# Nanobody contacts on a Xanthobacter DUF4412 protein

The target was a DUF4412 domain-containing protein from Xanthobacter, possibly a single domain of it. Its site combined hydrophobic strand residues with loops and short helices, and a 125-residue nanobody was modelled against it. Structures and outcomes alike were computed, with no affinity measurements behind them.

Target sequence: MPALAVAAGVLGLGLSPANADPVPLPTTDFSLKADLKRGGTIDIAHSQGRMRVEIQKPNIPGSMVGIIDLKARSMVVRTPNLPTMAVEIELPPEYVLGALTGTGLRVGEDKVAGEACDLWKIDPQMKSALGPTTACITPDGIALRTAVEIKGTKQTVFEATTLTRGPQDQAQFQLPPGIQVVKVPKGKIGSALGIPGLGGGPADMAQPPAPGPATKP

Starting nanobody: QVQLVESGGGSVQAGGSLRLSCAASGNTFILFTMGWFRQGPGKEREGVASINTILDITYYTDSVKGRFTISQDNAKNTIYLQMNSLKPEDTAMYFCAGGTIWLGTSLRPSDYQYWGRGTQVTVSS

This is the structural model for those sequences.
Amino acid sequence: MPALAVAAGVLGLGLSPANADPVPLPTTDFSLKADLKRGGTIDIAHSQGRMRVEIQKPNIPGSMVGIIDLKARSMVVRTPNLPTMAVEIELPPEYVLGALTGTGLRVGEDKVAGEACDLWKIDPQMKSALGPTTACITPDGIALRTAVEIKGTKQTVFEATTLTRGPQDQAQFQLPPGIQVVKVPKGKIGSALGIPGLGGGPADMAQPPAPGPATKP
Amino acid sequence: QVQLVESGGGSVQAGGSLRLSCAASGNTFILFTMGWFRQGPGKEREGVASINTILDITYYTDSVKGRFTISQDNAKNTIYLQMNSLKPEDTAMYFCAGGTIWLGTSLRPSDYQYWGRGTQVTVSS
Repeated sequence: MPALAVAAGVLGLGLSPANADPVPLPTTDFSLKADLKRGGTIDIAHSQGRMRVEIQKPNIPGSMVGIIDLKARSMVVRTPNLPTMAVEIELPPEYVLGALTGTGLRVGEDKVAGEACDLWKIDPQMKSALGPTTACITPDGIALRTAVEIKGTKQTVFEATTLTRGPQDQAQFQLPPGIQVVKVPKGKIGSALGIPGLGGGPADMAQPPAPGPATKP
Repeated sequence: QVQLVESGGGSVQAGGSLRLSCAASGNTFILFTMGWFRQGPGKEREGVASINTILDITYYTDSVKGRFTISQDNAKNTIYLQMNSLKPEDTAMYFCAGGTIWLGTSLRPSDYQYWGRGTQVTVSS
């Protein structure tokens, strides 16, 4: 009987943790810009659950463009070396540019790009986010700064330099006419984006190459 | 079509340094994550260092943190692994890998779609 009383006392202090809250998603039309650490830019636009992400790196002609449907959880990617094709993939659960999905805990406040935002700690998703994510998210769901923690070291993924709320041209969330869209199964995105017509089936190509026999135990 | 070619392996005394290079060719715009993996005698392949090529986020396995540095030269489509203070335990075949993870980076081999043939690193006492 005494041992049960001690265990109950300890368990009484371990009340169930508060459930994490849903991370707010964007509820307004906006555009934002951010700089890449090694030069180049990120431009993001949003309207009604659709996003356009444009990444321009220095010394690379053209832009990489992603068009995202947050409700359908899909992304269509265009690269400058394949101008007549786009690849449709499932939106990665780790997507963190301008919006985040998932749950977390509000842990403070900050200001980014002249905007007040709430600091969130986002728990990793079951699909293996690379580590805990922290973000500064406006009340209307705009993620202005995102950082990931890898082995105890926080690394900022992006930080907005400007934010403008207001109507967005809907044409920018559509593919130009004549673009062929290819859907890619989960786990095969690299083959489809890098080597048109050379992709393999997920079961056959999902694993890294086996080491040679001399290198196995 | 993406091809990865490693170079810079060799033999070195303990405490020495080597720099590995991995040149990517073909449709390299999709390589959002690249990394170095290694396989020693009688061991499983393990992640060593990885980088997100867009966001410049890096990750290292604990045994090399502080000694190894991954870096990139986007104009040459090349990543590097600077290996300092080498130990006999670092002896392995080193592989370059490329993948399409946008959001951070990974040391898991299963997250990578493209692999080089490897370069041998041997560290003697």

Numbering is sequential along each chain. All mutations are in the nanobody, and each design was compared with the parent, the best design up to that point.

## CDR2 and the target's strands

N52S/L55F/S110E/Q113Y gave a predicted gain and became the parent. In CDR2, Leu55 had rested against target Val157. Phe55 also reached target Leu36 and Leu97 and made a backbone hydrogen bond to target Lys37. Ser52 and Glu110 had no stable partners, and Tyr113 only grazed the surface. Better filling of a hydrophobic pocket was the likeliest explanation, though Phe55 was not tested alone.

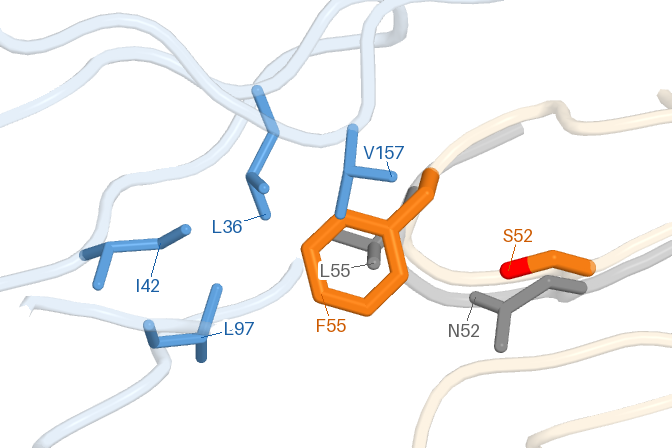
L55F and N52S with target Leu36, Ile42, Leu97 and Val157; in close-ups, old side chains are gray, new ones orange and target residues blue. Each close-up shows one of several predicted models, with close polar atoms joined by dashes; some don't hold up in repeat predictions, and the text doesn't count them.

I57D/Y59F/L103M was expected to reduce affinity and was dropped. Asp57 traded contacts with target Gln155 and Val157 for a salt bridge to target Lys57. Phe59 lost target Ile150 and Lys151, CDR3 Met103 lost target Glu94, and the pose shifted. The new charge pair apparently did not make up for the lost packing.

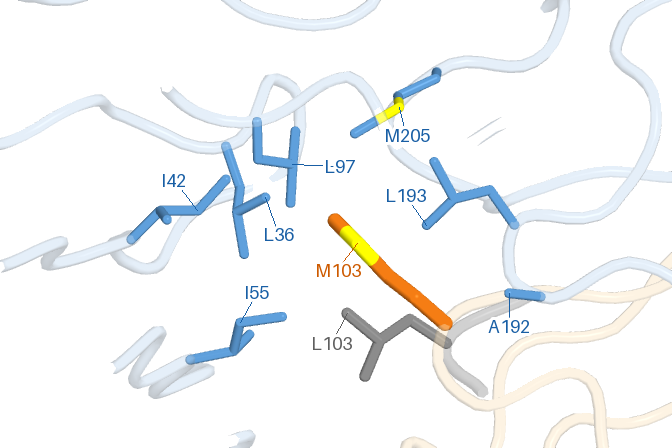
L103M with target Leu36, Ile42, Ile55 and Leu97, the old binder laid onto the new pose.

I57P/P109R produced a predicted loss, so the parent stood. Pro57 kept target Gln155 but not Val157, while CDR3 Arg109 reached target Pro211. The nanobody moved, and its Asp56 no longer lay against target Arg38. Proline may have constrained CDR2 as well as covering less hydrophobic surface.

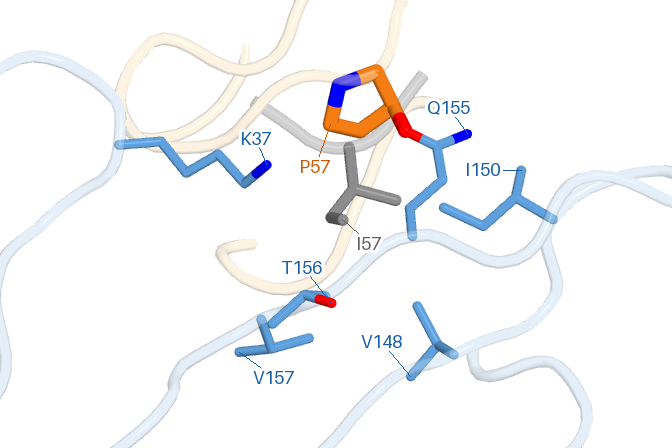
I57P with target Val148, Ile150, Gln155 and Val157.

I54G/F55W/Y113T/Y114W was discarded after a large predicted loss. No reliable binding mode emerged, leaving no new contacts to read. Glycine removed the side chain that had met target Leu36 and Ile55, and tryptophan may have crowded the Phe55 pocket. The two replaced CDR3 tyrosines had made only light contact.

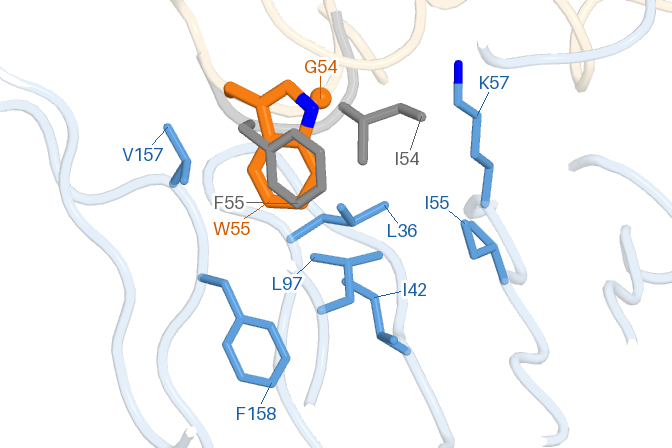
F55W and I54G with target Leu36, Ile55, Leu97 and Val157.

For F55H/P109V the outcome was a predicted loss, and neither mutation was kept. His55 stayed against target Val157 and hydrogen-bonded to its backbone, but gave up target Leu36, Leu97 and Lys37. Position 109 had no lasting contact before or after. Although CDR1 gained contacts with target Lys57, the smaller, polar ring seemed a poorer match for the leucine-lined pocket.

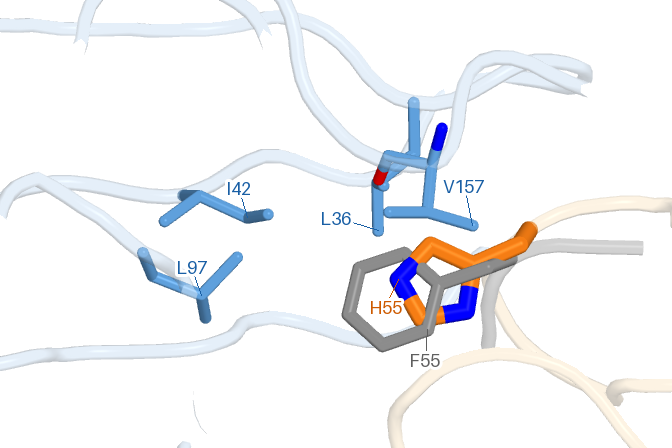
F55H with target Leu36, Ile42, Leu97 and Val157.

I54E/E110I/Y114F was expected to reduce affinity sharply and was rejected. The complex could not be modelled with confidence. Glu110 and Tyr114 had made little or no contact, so suspicion fell on Glu54, which put a charge where isoleucine had met target Leu36 and Ile55.

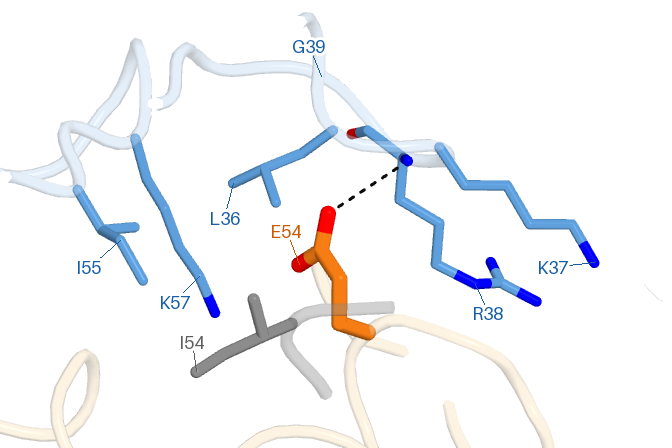
I54E with target Leu36, Lys37, Arg38 and Ile55.

## CDR3 and the neighbouring loops

D56N/T58V/T100F/Y113S left predicted affinity about level, and the parent was retained. Asn56 kept target Arg38 but lost Lys37. Val58 preserved the hydrogen bond to target Gln155, as a backbone bond needs no side-chain hydroxyl. In CDR3, Phe100 exchanged target Gly190 for the helix residues Ile189 and Leu193, while Ser113 remained peripheral. The added hydrophobic contact brought no net benefit in this combination.

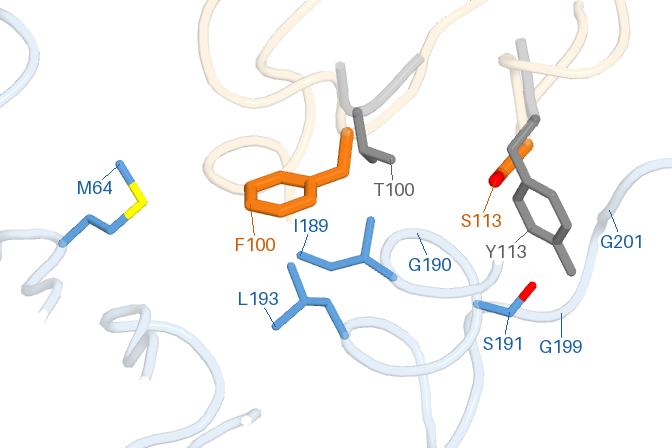
Y113S and T100F with target Ile189, Gly190, Ser191 and Leu193.

A large predicted loss followed F32K/I57Y/Y113Q, which was set aside. No dependable pose was found. Lysine placed a charge where CDR1 Phe32 had touched target Met64, and Tyr57 may have been too bulky beside target Gln155 and Val157. Gln113 merely restored the starting residue.

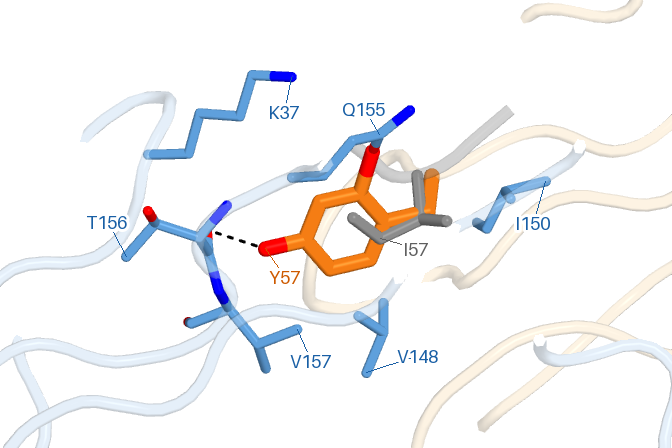
I57Y with target Val148, Ile150, Gln155 and Val157.

Y59N/I101T was expected to enhance affinity and became the parent. Asn59, in CDR2, held target Ile150 but released Lys151. In CDR3, Thr101 lost isoleucine's faint contact with target Glu94, while the unchanged Thr105 gained target Ile150. Smaller side chains may have let the loops settle, but the contacts did not clearly explain the result.

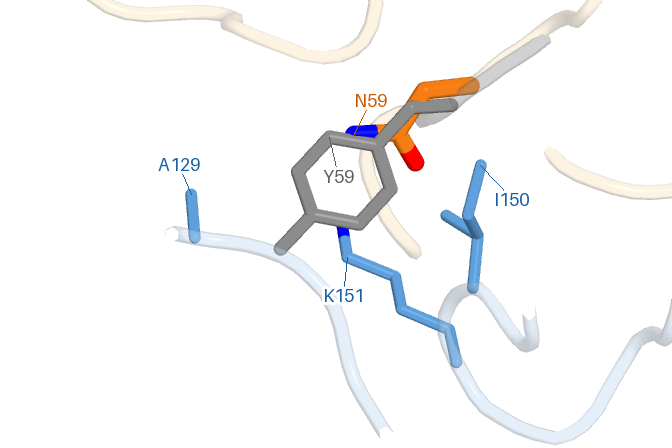
Y59N with target Ala129, Ile150 and Lys151.

D56N/W102N/E110D brought a large predicted loss and was not carried forward. Its binding mode was too uncertain to interpret. Asn56 could not keep the parent's salt bridge to target Arg38, although it had appeared earlier in a neutral design, and Glu110 had been marginal. The stronger suspect was Asn102, a small polar replacement for the tryptophan lying against target Glu94 and Leu97.

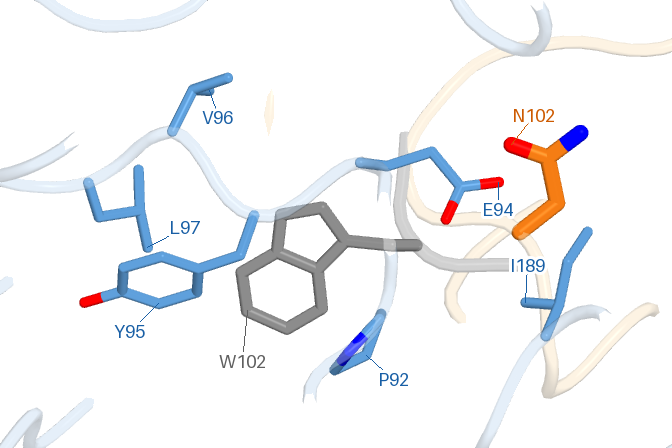
W102N with target Glu94, Tyr95, Leu97 and Ile189.

With N59Y/T105G/Y112M/Y113N, predicted affinity was essentially unchanged, and the parent stayed. Tyr59 added target Leu130, whereas Gly105 lost target Ile150 and most of its contact with Leu130. Met112 brushed the surface, and Asn113 met target Val184 and moved the hydrogen bond from the target backbone at Gly187 to Pro185. The pose shifted, adding hydrophobic contacts for nanobody Ile30 and Thr100 but detaching CDR2 from target Gln155. These changes may have cancelled out.

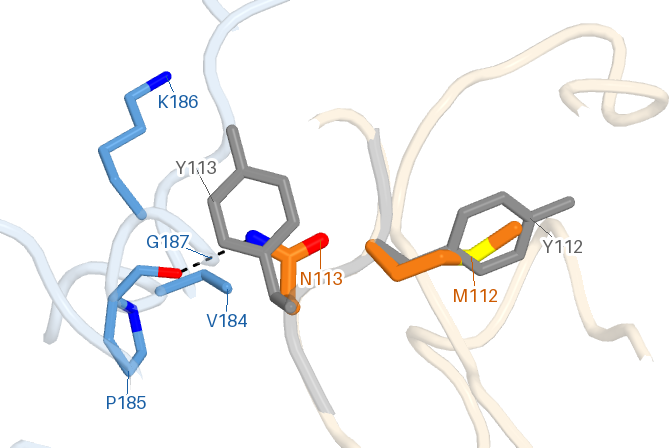
Y113N and Y112M with target Val184, Pro185, Lys186 and Gly187, the old binder laid onto the new pose.

## CDR1 and the central hydrophobic surface

F29Y/I30M/W102L yielded a predicted gain and was adopted as the parent. In CDR1, Tyr29 kept target Ile60, Pro80 and Asn81 and added Met64 and Thr79. Met30 contacted target Leu198 in place of Leu193. Leu102 exchanged target Leu97 for Tyr95 and gained a backbone hydrogen bond to target Glu94. In the shifted pose, nanobody Thr100 and Tyr113 covered target Leu193, and nanobody Asn27 bonded to the target backbone at Gly197. The broader fit plausibly helped, but no single mutation could be credited.

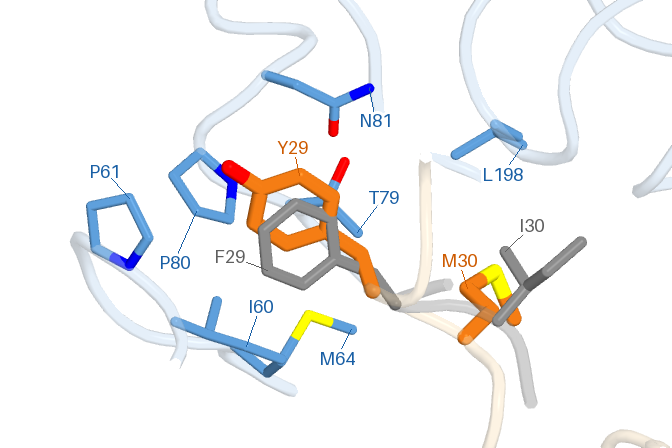
F29Y and I30M with target Ile60, Met64, Thr79, Pro80, Asn81 and Leu198.

I54L/F55I/L102F was expected to reduce affinity greatly and was dropped. Leu54 exchanged target Leu36 for Lys57, and Ile55 retained only target Val157. Phe102 left target Glu94 and Tyr95 for Met75 and Pro92, losing the backbone bond. As the pose moved, nanobody Tyr29 and Thr105 also lost partners. All three mutations conserved hydrophobicity, which suggested that shape mattered too.

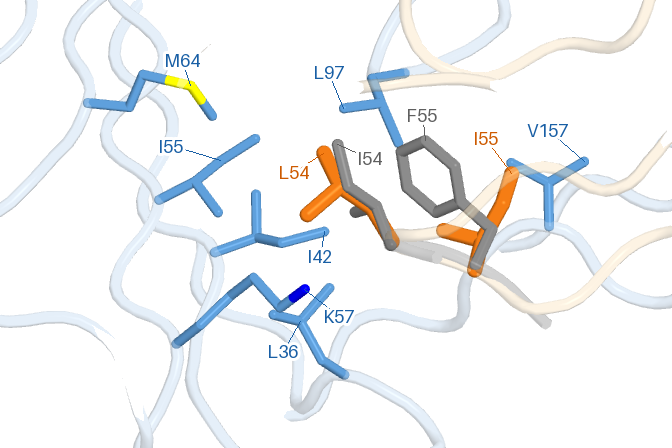
F55I and I54L with target Leu36, Ile55, Lys57, Leu97 and Val157.

I57N/T58S came out as a predicted loss, leaving the parent in place. Ser58 kept the backbone bond to target Gln155, but Asn57 lost isoleucine's contacts with target Val148 and Val157. Nanobody Asn27 also lost its bond to target Gly197. As in earlier designs, removing Ile57 probably sacrificed useful nonpolar packing.

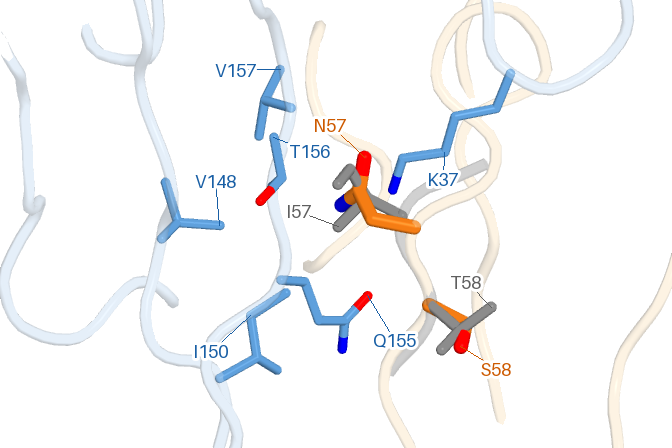
I57N and T58S with target Val148, Ile150, Gln155 and Val157.

## The interface as a whole

The best design carried F29Y/I30M/N52S/L55F/Y59N/I101T/W102L/S110E/Q113Y. It showed a large predicted gain over the start and a confidently modelled interface.

Best nanobody: QVQLVESGGGSVQAGGSLRLSCAASGNTYMLFTMGWFRQGPGKEREGVASISTIFDITNYTDSVKGRFTISQDNAKNTIYLQMNSLKPEDTAMYFCAGGTTLLGTSLRPEDYYYWGRGTQVTVSS

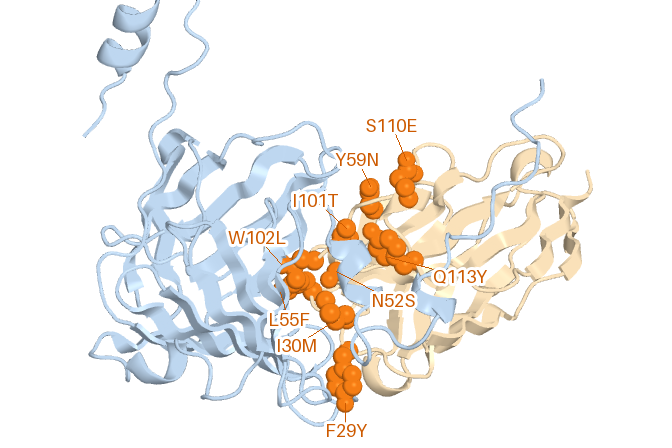
The whole final complex, with the target pale blue, the nanobody pale orange and side chains that differ from the start as orange spheres.

The predictions favored a closely fitted hydrophobic CDR2: Ile54 against target Leu36 and Ile55, Phe55 among target Leu36, Leu97 and Val157, and Ile57 against target Val148 and Val157. Beside these, nanobody Asp56 paired with target Arg38, while position 58 bound target Gln155 through its backbone and so depended less on its side chain.

In CDR1, the models favored aromatic Tyr29 and Phe32 around target Met64, with Met30 against target Leu198. In CDR3, they favored Leu102 and Leu103 along the target loop at Glu94, both bonding through their backbones. Positions 59 and 113 appeared more permissive.

The predictions argued against charged, polar or differently shaped replacements at positions 54, 55 and 57, a charge at 32 and a small polar residue at 102. Every design changed several residues together, so these preferences remained inferences, best supported where losses recurred in CDR2.